Scientist: The target is a glyoxalase-like domain-containing protein from Lachnospiraceae: MYEYEEECLEVFLKKQAQILGRVEFTTKEEADAFLSDCMACVCENLEEVREYLEEAGMDAYGMSDTELLSQSELFALSGGRFLVVEG

The starting nanobody, numbered sequentially along its chain, is: QVQLQESGGGLVQAGGSLRLSCAASGITISNNPVAWYRQTPGKQRERIAIIYRIGIINYVDSVKGRFTISRDDAKNTMYLQMNSLIPEDTAVYYCNLRLGIDGPRYHFWGRGTQVTVSS

Modelled complex:
Amino acid sequence: MYEYEEECLEVFLKKQAQILGRVEFTTKEEADAFLSDCMACVCENLEEVREYLEEAGMDAYGMSDTELLSQSELFALSGGRFLVVEG
Amino acid sequence: QVQLQESGGGLVQAGGSLRLSCAASGITISNNPVAWYRQTPGKQRERIAIIYRIGIINYVDSVKGRFTISRDDAKNTMYLQMNSLIPEDTAVYYCNLRLGIDGPRYHFWGRGTQVTVSS
Repeated sequence: MYEYEEECLEVFLKKQAQILGRVEFTTKEEADAFLSDCMACVCENLEEVREYLEEAGMDAYGMSDTELLSQSELFALSGGRFLVVEG
Repeated sequence: QVQLQESGGGLVQAGGSLRLSCAASGITISNNPVAWYRQTPGKQRERIAIIYRIGIINYVDSVKGRFTISRDDAKNTMYLQMNSLIPEDTAVYYCNLRLGIDGPRYHFWGRGTQVTVSS
């Protein structure tokens, strides 16, 4: 049983190069362990995304919504949610 | 009290090398991600190297092949070896320790050390 939902693992495995610059992981077990190590968060909206990124040391409150949505830390999920991974 | 203390910064000519050290006290670095960041005036702080808890190392492209992050858990210290320095590497360098596995997420930061690369 994984810590992160299946959608998070599938999206991360597909798009991990966005954070890592390469494909490092190929299994859900690997992705789950990495996301846990990063303390990755499922955020319901952009306010939660800003909060997470501020805790990670980014000036997210100084970004426009457009700039924020373009950050490599964000992975879109269903339902207007985001998986946010501190890289 | 938790402290991260950088050392090893300074003035160096282009093509030269520096080794930055960051000693932690009041907390252990073992089993936690460690990273180096840098910042120039007017820009956001940039993470340039990280060792993730699972042991994977990542670098931004601008330093890849020139900089090496390492750690010595027995000495509770992390390092950044900086080779082939160029003027664009001029910045304040910060060490960073990430904590939060069974508690609130914290980033601990050093106070920064200036690196200046002259041409």

Colleague: All structures and binding effects here come from computation, not measurement.

Scientist: Suppose the binder gets proline in place of Ile54 and glutamine in place of Ile56. What happens to binding?

Colleague: Predicted binding falls sharply. In CDR2, Ile54 rests against target Phe25, Phe34 and Asp37, hydrogen-bonding to Asp37 through its backbone, while Ile56 meets target Glu24 and Phe25. The mutant has no reliable docked position. Proline lacks a backbone hydrogen-bond donor and glutamine is polar, so either could be responsible.

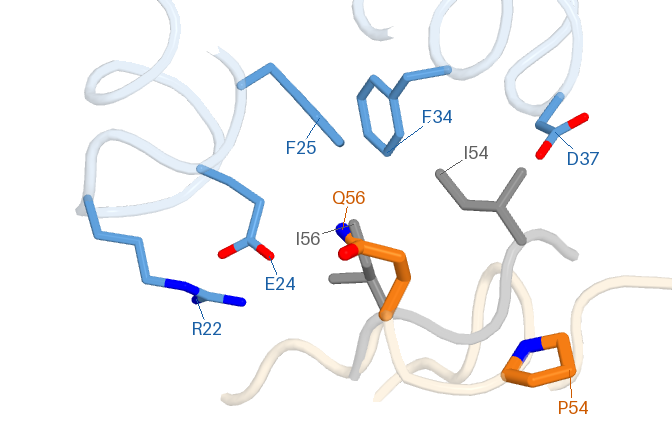
Pro54 and Gln56 overlaid on the parent's pose near target Phe25, Phe34 and Asp37, with old side chains gray, new ones orange and target residues blue. The close-ups each come from a single predicted structure, whose polar contacts are dashed; the text counts only contacts that most of the models share.

Scientist: Lysine in place of Arg98 would impair recognition of the target. True?

Colleague: Not true; predicted recognition improves, and this becomes the parent sequence. The CDR3 arginine forms a salt bridge with target Glu86 and a hydrogen bond to the Gly87 backbone, whereas lysine simply lies against both. Elsewhere some contacts go, but binder Tyr37 reaches target Met58, binder Arg47 pairs with target Glu73, and binder Tyr52 bonds to the target's Ile19 backbone. The gain may come from that resettling.

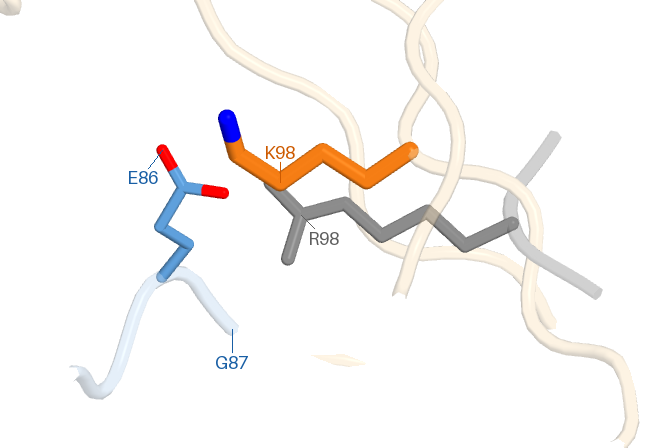
Lysine in place of Arg98, beside target Glu86 and Gly87.

Scientist: What's the verdict on isoleucine in place of Gly100?

Colleague: Unfavourable, with much weaker predicted binding. The CDR3 glycine only grazes target Met39. Isoleucine presses against it, but binder Trp109 loses its hydrogen bond to the target's Ala56 backbone. Perhaps the loop, in this sequence, cannot comfortably take the bulk.

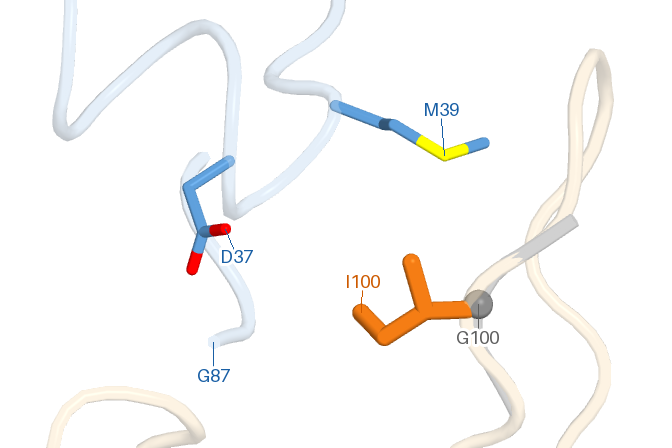
Isoleucine in place of Gly100, with target Asp37, Met39 and Gly87.

Scientist: What's threonine in place of Pro33 likely to do to binding?

Colleague: Enhance it, by the prediction, so threonine joins the parent sequence. This CDR1 position keeps its contact with target Gly87 and adds a hydrogen bond to that residue's backbone. Proline cannot donate such a bond, which plausibly explains the gain, although binder Arg105 loses its bond to target Cys38.

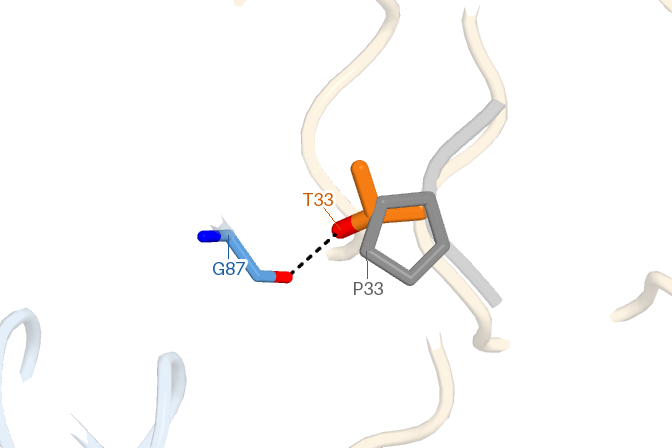
Threonine in place of Pro33, beside target Gly87.

Scientist: Classify valine in place of Ile56 with phenylalanine in place of His107: enhancing, neutral or detrimental?

Colleague: Strongly detrimental to predicted affinity, with no dependable binding arrangement. Ile56 normally touches target Glu24 and Phe25, and His107 in CDR3 touches target Ala56 and Glu86. Valine has less reach and phenylalanine lacks histidine's polar ring atoms, but their effects can't be separated.

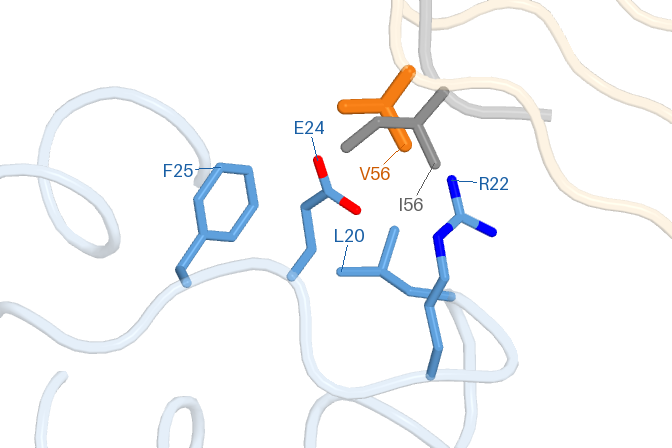
Valine in place of Ile56, with target Leu20, Arg22, Glu24 and Phe25.

Scientist: What happens to binding with aspartate in place of Asn58?

Colleague: It drops steeply in the prediction, and the complex becomes uncertain. Asn58 in CDR2 hydrogen-bonds to the target's Ile19 backbone and leans on Leu20. Aspartate is similar in shape, but charged and without the amide donor, which probably matters opposite a backbone carbonyl.

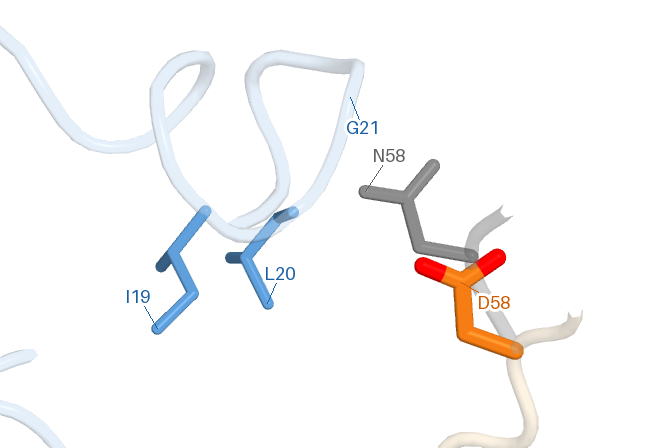
Aspartate in place of Asn58, with target Ile19, Leu20 and Gly21.

Scientist: Glutamine in place of Thr33 would impair recognition. True?

Colleague: True, predicted recognition suffers. Threonine's hydrogen bond to target Gly87 disappears, and glutamine only skims Glu86 and Gly87, while several CDR3 contacts shift. The longer side chain seems to misplace its polar group, so threonine stays.

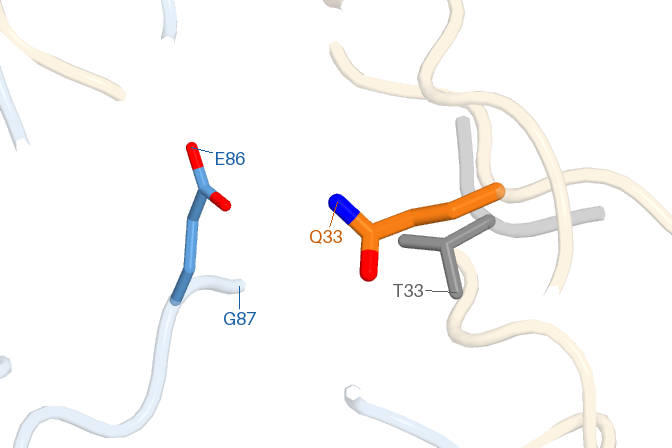
Glutamine in place of Thr33, near target Glu86 and Gly87.

Scientist: What's the verdict on isoleucine in place of Gly100 together with glutamate in place of Pro104?

Colleague: Favourable: predicted binding improves, and both enter the parent sequence. Ile100 nestles against target Cys38 and Met39. Glu104 gives up proline's contacts with target Tyr52, Glu55 and Ala56, but binder Arg105 gains hydrogen bonds to target Cys38 and Tyr52, plus contact with Met39. Isoleucine alone hurt earlier, so removing proline may let CDR3 accommodate it, though that earlier parent also lacked Thr33.

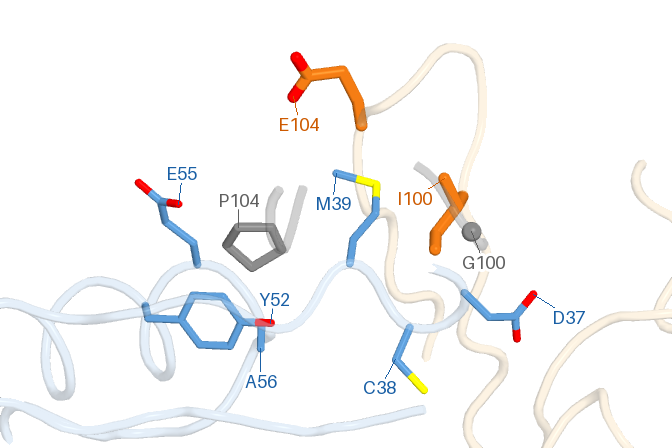
Ile100 and Glu104 replacing glycine and proline, with target Cys38, Met39, Tyr52, Glu55 and Ala56.

Scientist: What are glycine in place of Asn31 and phenylalanine in place of binder Tyr52 likely to do?

Colleague: Likely nothing; predicted binding is about the same, and neither is kept. Position 31 in CDR1 has no lasting target contact either way. In CDR2, phenylalanine loses tyrosine's hydrogen bond to target Ile19 but sits against Ile19, Leu20, Phe34 and Gly87, suggesting that the ring does most of the work.

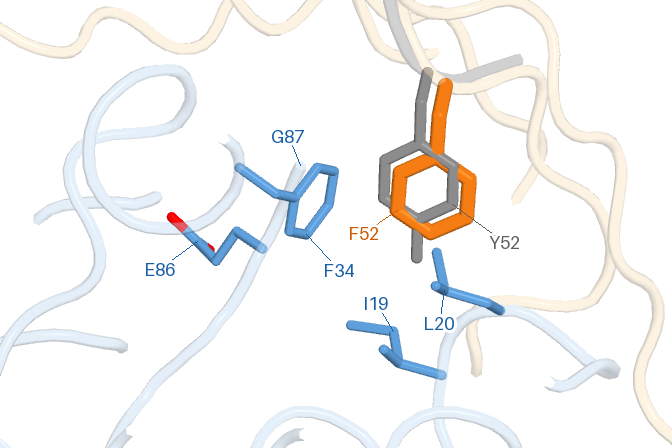
Phenylalanine in place of binder Tyr52, among target Ile19, Leu20, Phe34 and Gly87.

Scientist: How would you classify serine in place of Gly103 with phenylalanine in place of Arg105?

Colleague: Highly detrimental to computed affinity. Position 103 hardly meets target Met39 in either form. Arg105 has a salt bridge to target Glu86 and hydrogen bonds to target Cys38 and Tyr52. Phenylalanine touches target Met39, Glu86 and Gly87 but offers none of those bonds. That loss is the likelier cause, though serine could also constrain the loop.

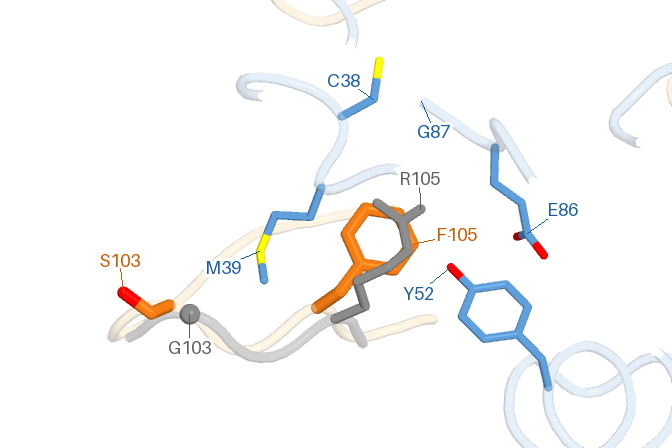
Ser103 and Phe105 replacing glycine and arginine, with target Cys38, Met39, Tyr52 and Glu86.

Scientist: Suppose alanine goes in place of Ile101. What happens?

Colleague: Predicted binding stays put, as does the parent sequence. Neither residue at this CDR3 position keeps in contact with the target, so trimming it apparently costs little.

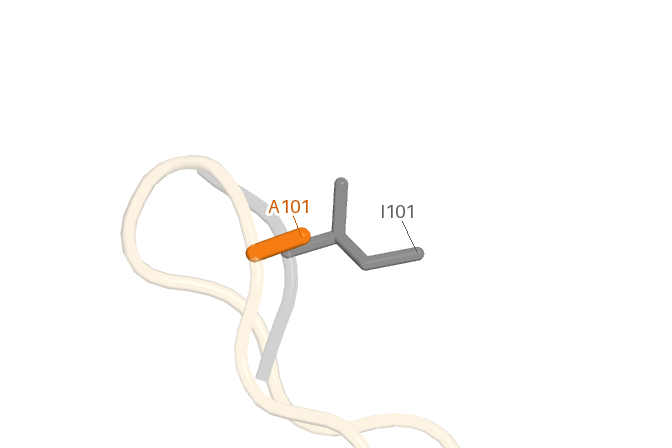
Alanine in place of Ile101, with no target residue close enough to draw.

Scientist: Lysine in place of Ile54 with glycine in place of Ile57 would impair recognition. True?

Colleague: True, modelled recognition is weaker. Position 54 trades hydrophobic contact with target Phe34 for contact with Asp37. Position 57 keeps its backbone hydrogen bond to target Arg22, which needs no side chain. Either leaving Phe34 or loosening CDR2 with glycine could explain the decline.

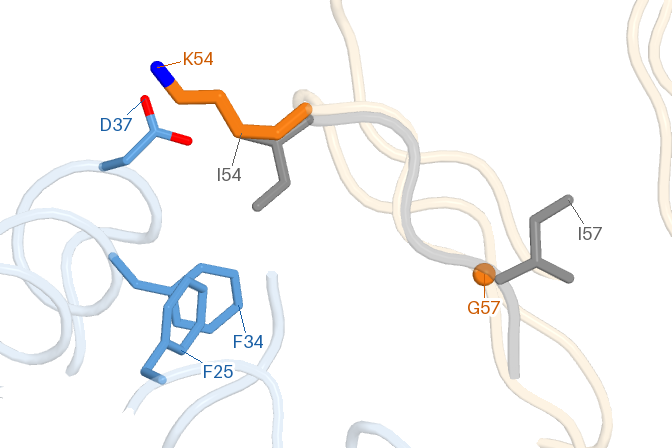
Lys54 and Gly57 replacing isoleucines, with target Phe25, Phe34 and Asp37.

Scientist: What's the verdict on phenylalanine in place of binder Tyr52 by itself?

Colleague: Neutral. Predicted binding is essentially unchanged, and tyrosine remains. The hydrogen bond to target Ile19 goes, as does contact with Phe34, but the ring still lies against Ile19, Leu20 and Gly87. The hydroxyl looks dispensable.

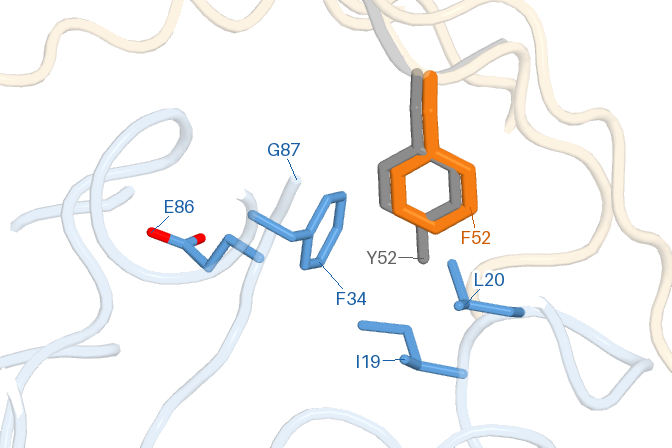
Phenylalanine in place of binder Tyr52, with target Ile19, Leu20, Phe34, Glu86 and Gly87.

Scientist: What's arginine in place of Ile56 likely to do?

Colleague: Greatly diminish predicted binding, leaving no convincing placement on the target. Isoleucine fits against target Leu20, Glu24 and Phe25. Although Glu24 offers an opposite charge, this patch seems to favor a compact hydrophobic side chain over a long charged one.

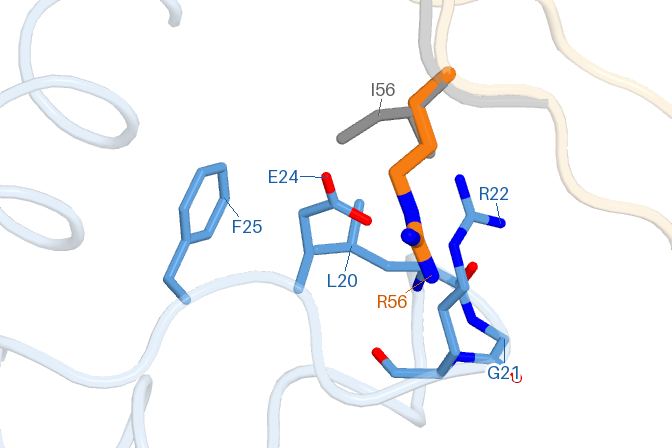
Arginine in place of Ile56, overlaid on the parent's pose near target Leu20, Arg22, Glu24 and Phe25.

Scientist: Is phenylalanine in place of Ile54 enhancing, neutral or detrimental?

Colleague: Severely detrimental, as modelled. Both side chains touch target Phe34, but binder Tyr52 now loses its own contact with that residue. The larger ring may disturb their shared fit, although the contacts don't fully explain so large a drop.

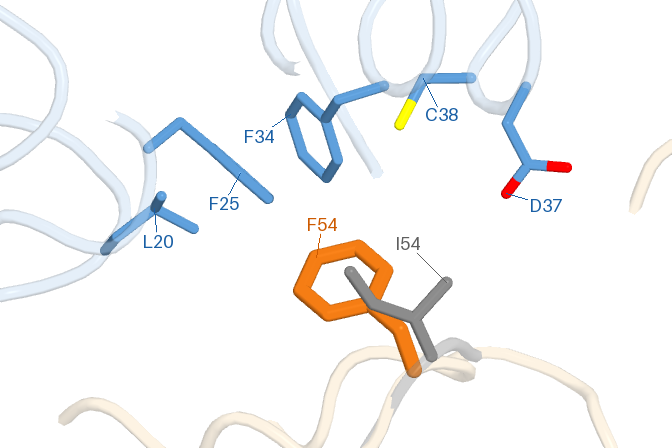
Phenylalanine in place of Ile54, with target Phe25, Phe34, Asp37 and Cys38.

Scientist: What happens with phenylalanine in place of Ile29?

Colleague: Predicted binding holds roughly level, and the substitution isn't carried forward. Neither residue at this CDR1 position steadily engages the target, and the contact shifts elsewhere seem to have little net effect.

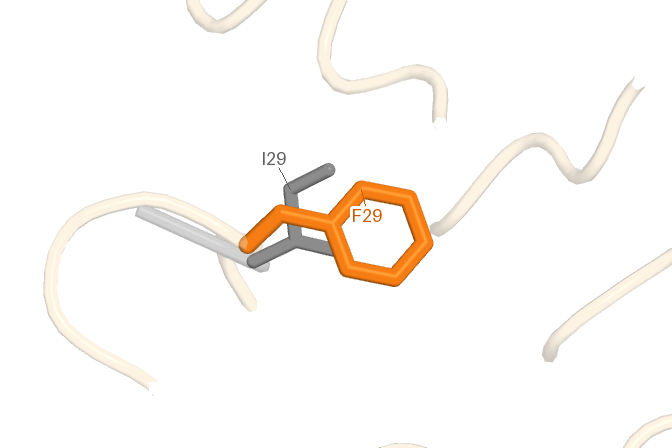
Phenylalanine in place of Ile29, with no target residue near enough to show.

Scientist: Isoleucine in place of Val34 with phenylalanine in place of binder Tyr52 would impair recognition. True?

Colleague: Not true; predicted recognition stays steady, and the parent sequence stands. Binder position 34 in CDR1 makes no persistent target contact before or after. Phenylalanine again forfeits the hydrogen bond while resting on target Ile19, Leu20, Phe34 and Gly87.

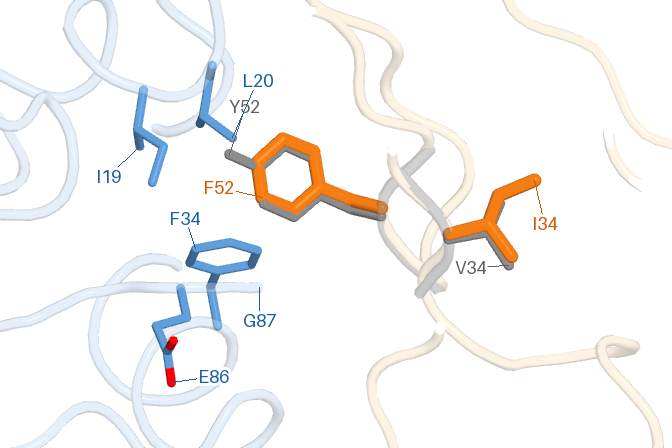
Ile34 and Phe52 replacing valine and tyrosine, with target Ile19, Leu20, Phe34 and Gly87.

Scientist: What's the verdict on valine in place of Glu104?

Colleague: Neutral for predicted binding, so glutamate stays. Both merely brush target Met39, though binder Thr33 loses its bond to target Gly87. This suggests that the earlier gain with Ile100 doesn't depend on glutamate's charge.

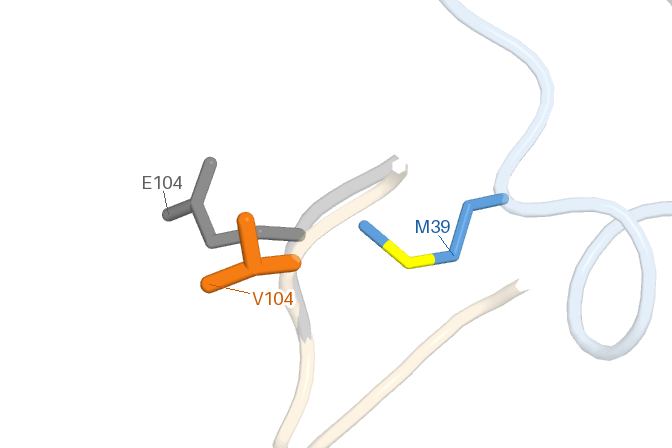
Valine in place of Glu104, near target Met39.

Scientist: What's methionine in place of Asn58 likely to do?

Colleague: Weaken predicted binding substantially. Methionine spreads over target Ile19, Leu20 and Gly21 but loses the hydrogen bond to the Ile19 backbone. Together with the aspartate mutant, this points to a need for asparagine's small, neutral amide.

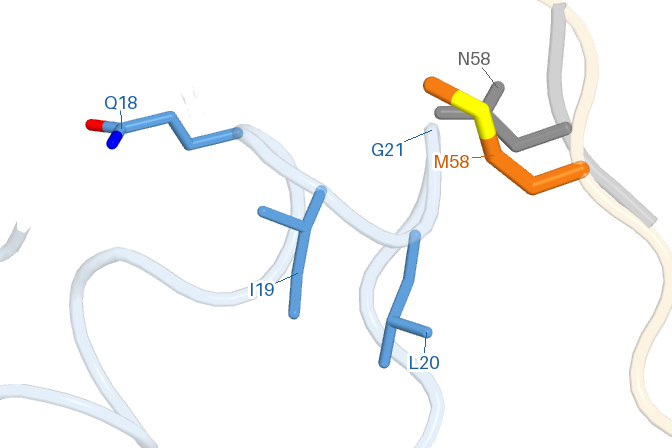
Methionine in place of Asn58, with target Gln18, Ile19, Leu20 and Gly21.

Scientist: Which design comes out best overall?

Colleague: The one carrying Thr33, Lys98, Ile100 and Glu104, which has a confidently modelled interface and is predicted to bind far better than the start: QVQLQESGGGLVQAGGSLRLSCAASGITISNNTVAWYRQTPGKQRERIAIIYRIGIINYVDSVKGRFTISRDDAKNTMYLQMNSLIPEDTAVYYCNLKLIIDGERYHFWGRGTQVTVSS

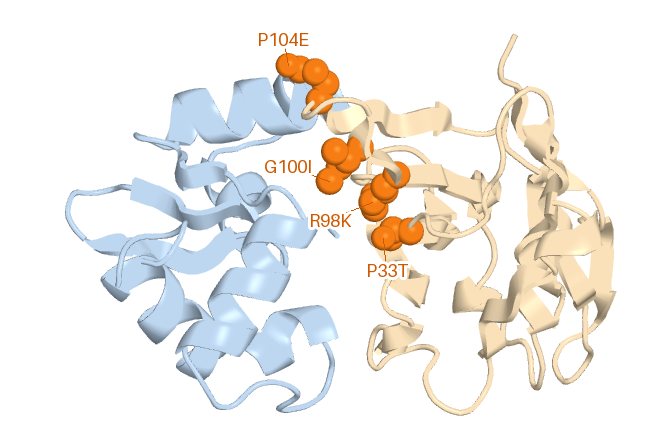
The final complex, with the target pale blue, the binder pale orange and the changed side chains as orange spheres.

Scientist: So what does this target want from a binder?

Colleague: The predictions favor a closely fitted hydrophobic CDR2 against target Leu20, Phe25 and Phe34, with an aromatic ring at binder position 52 and isoleucines at 54 and 56. They also favor well-placed hydrogen-bond donors: Asn58 for the target's Ile19 backbone, Thr33 for its Gly87, and probably Arg105 for its Cys38, Tyr52 and Glu86. In CDR3, lysine is preferred to arginine at 98, and Ile100 appears in an improvement only when Pro104 is replaced too. Binder Arg47 and Arg53 add salt bridges to target Glu73 and Asp37, though no mutant tests them.

Binder positions 29, 31, 34 and 101 make no steady target contact and tolerate the substitutions tried. The predictions argue against aromatic bulk at 54, arginine at 56, glutamine at 33 and losing the amide at 58.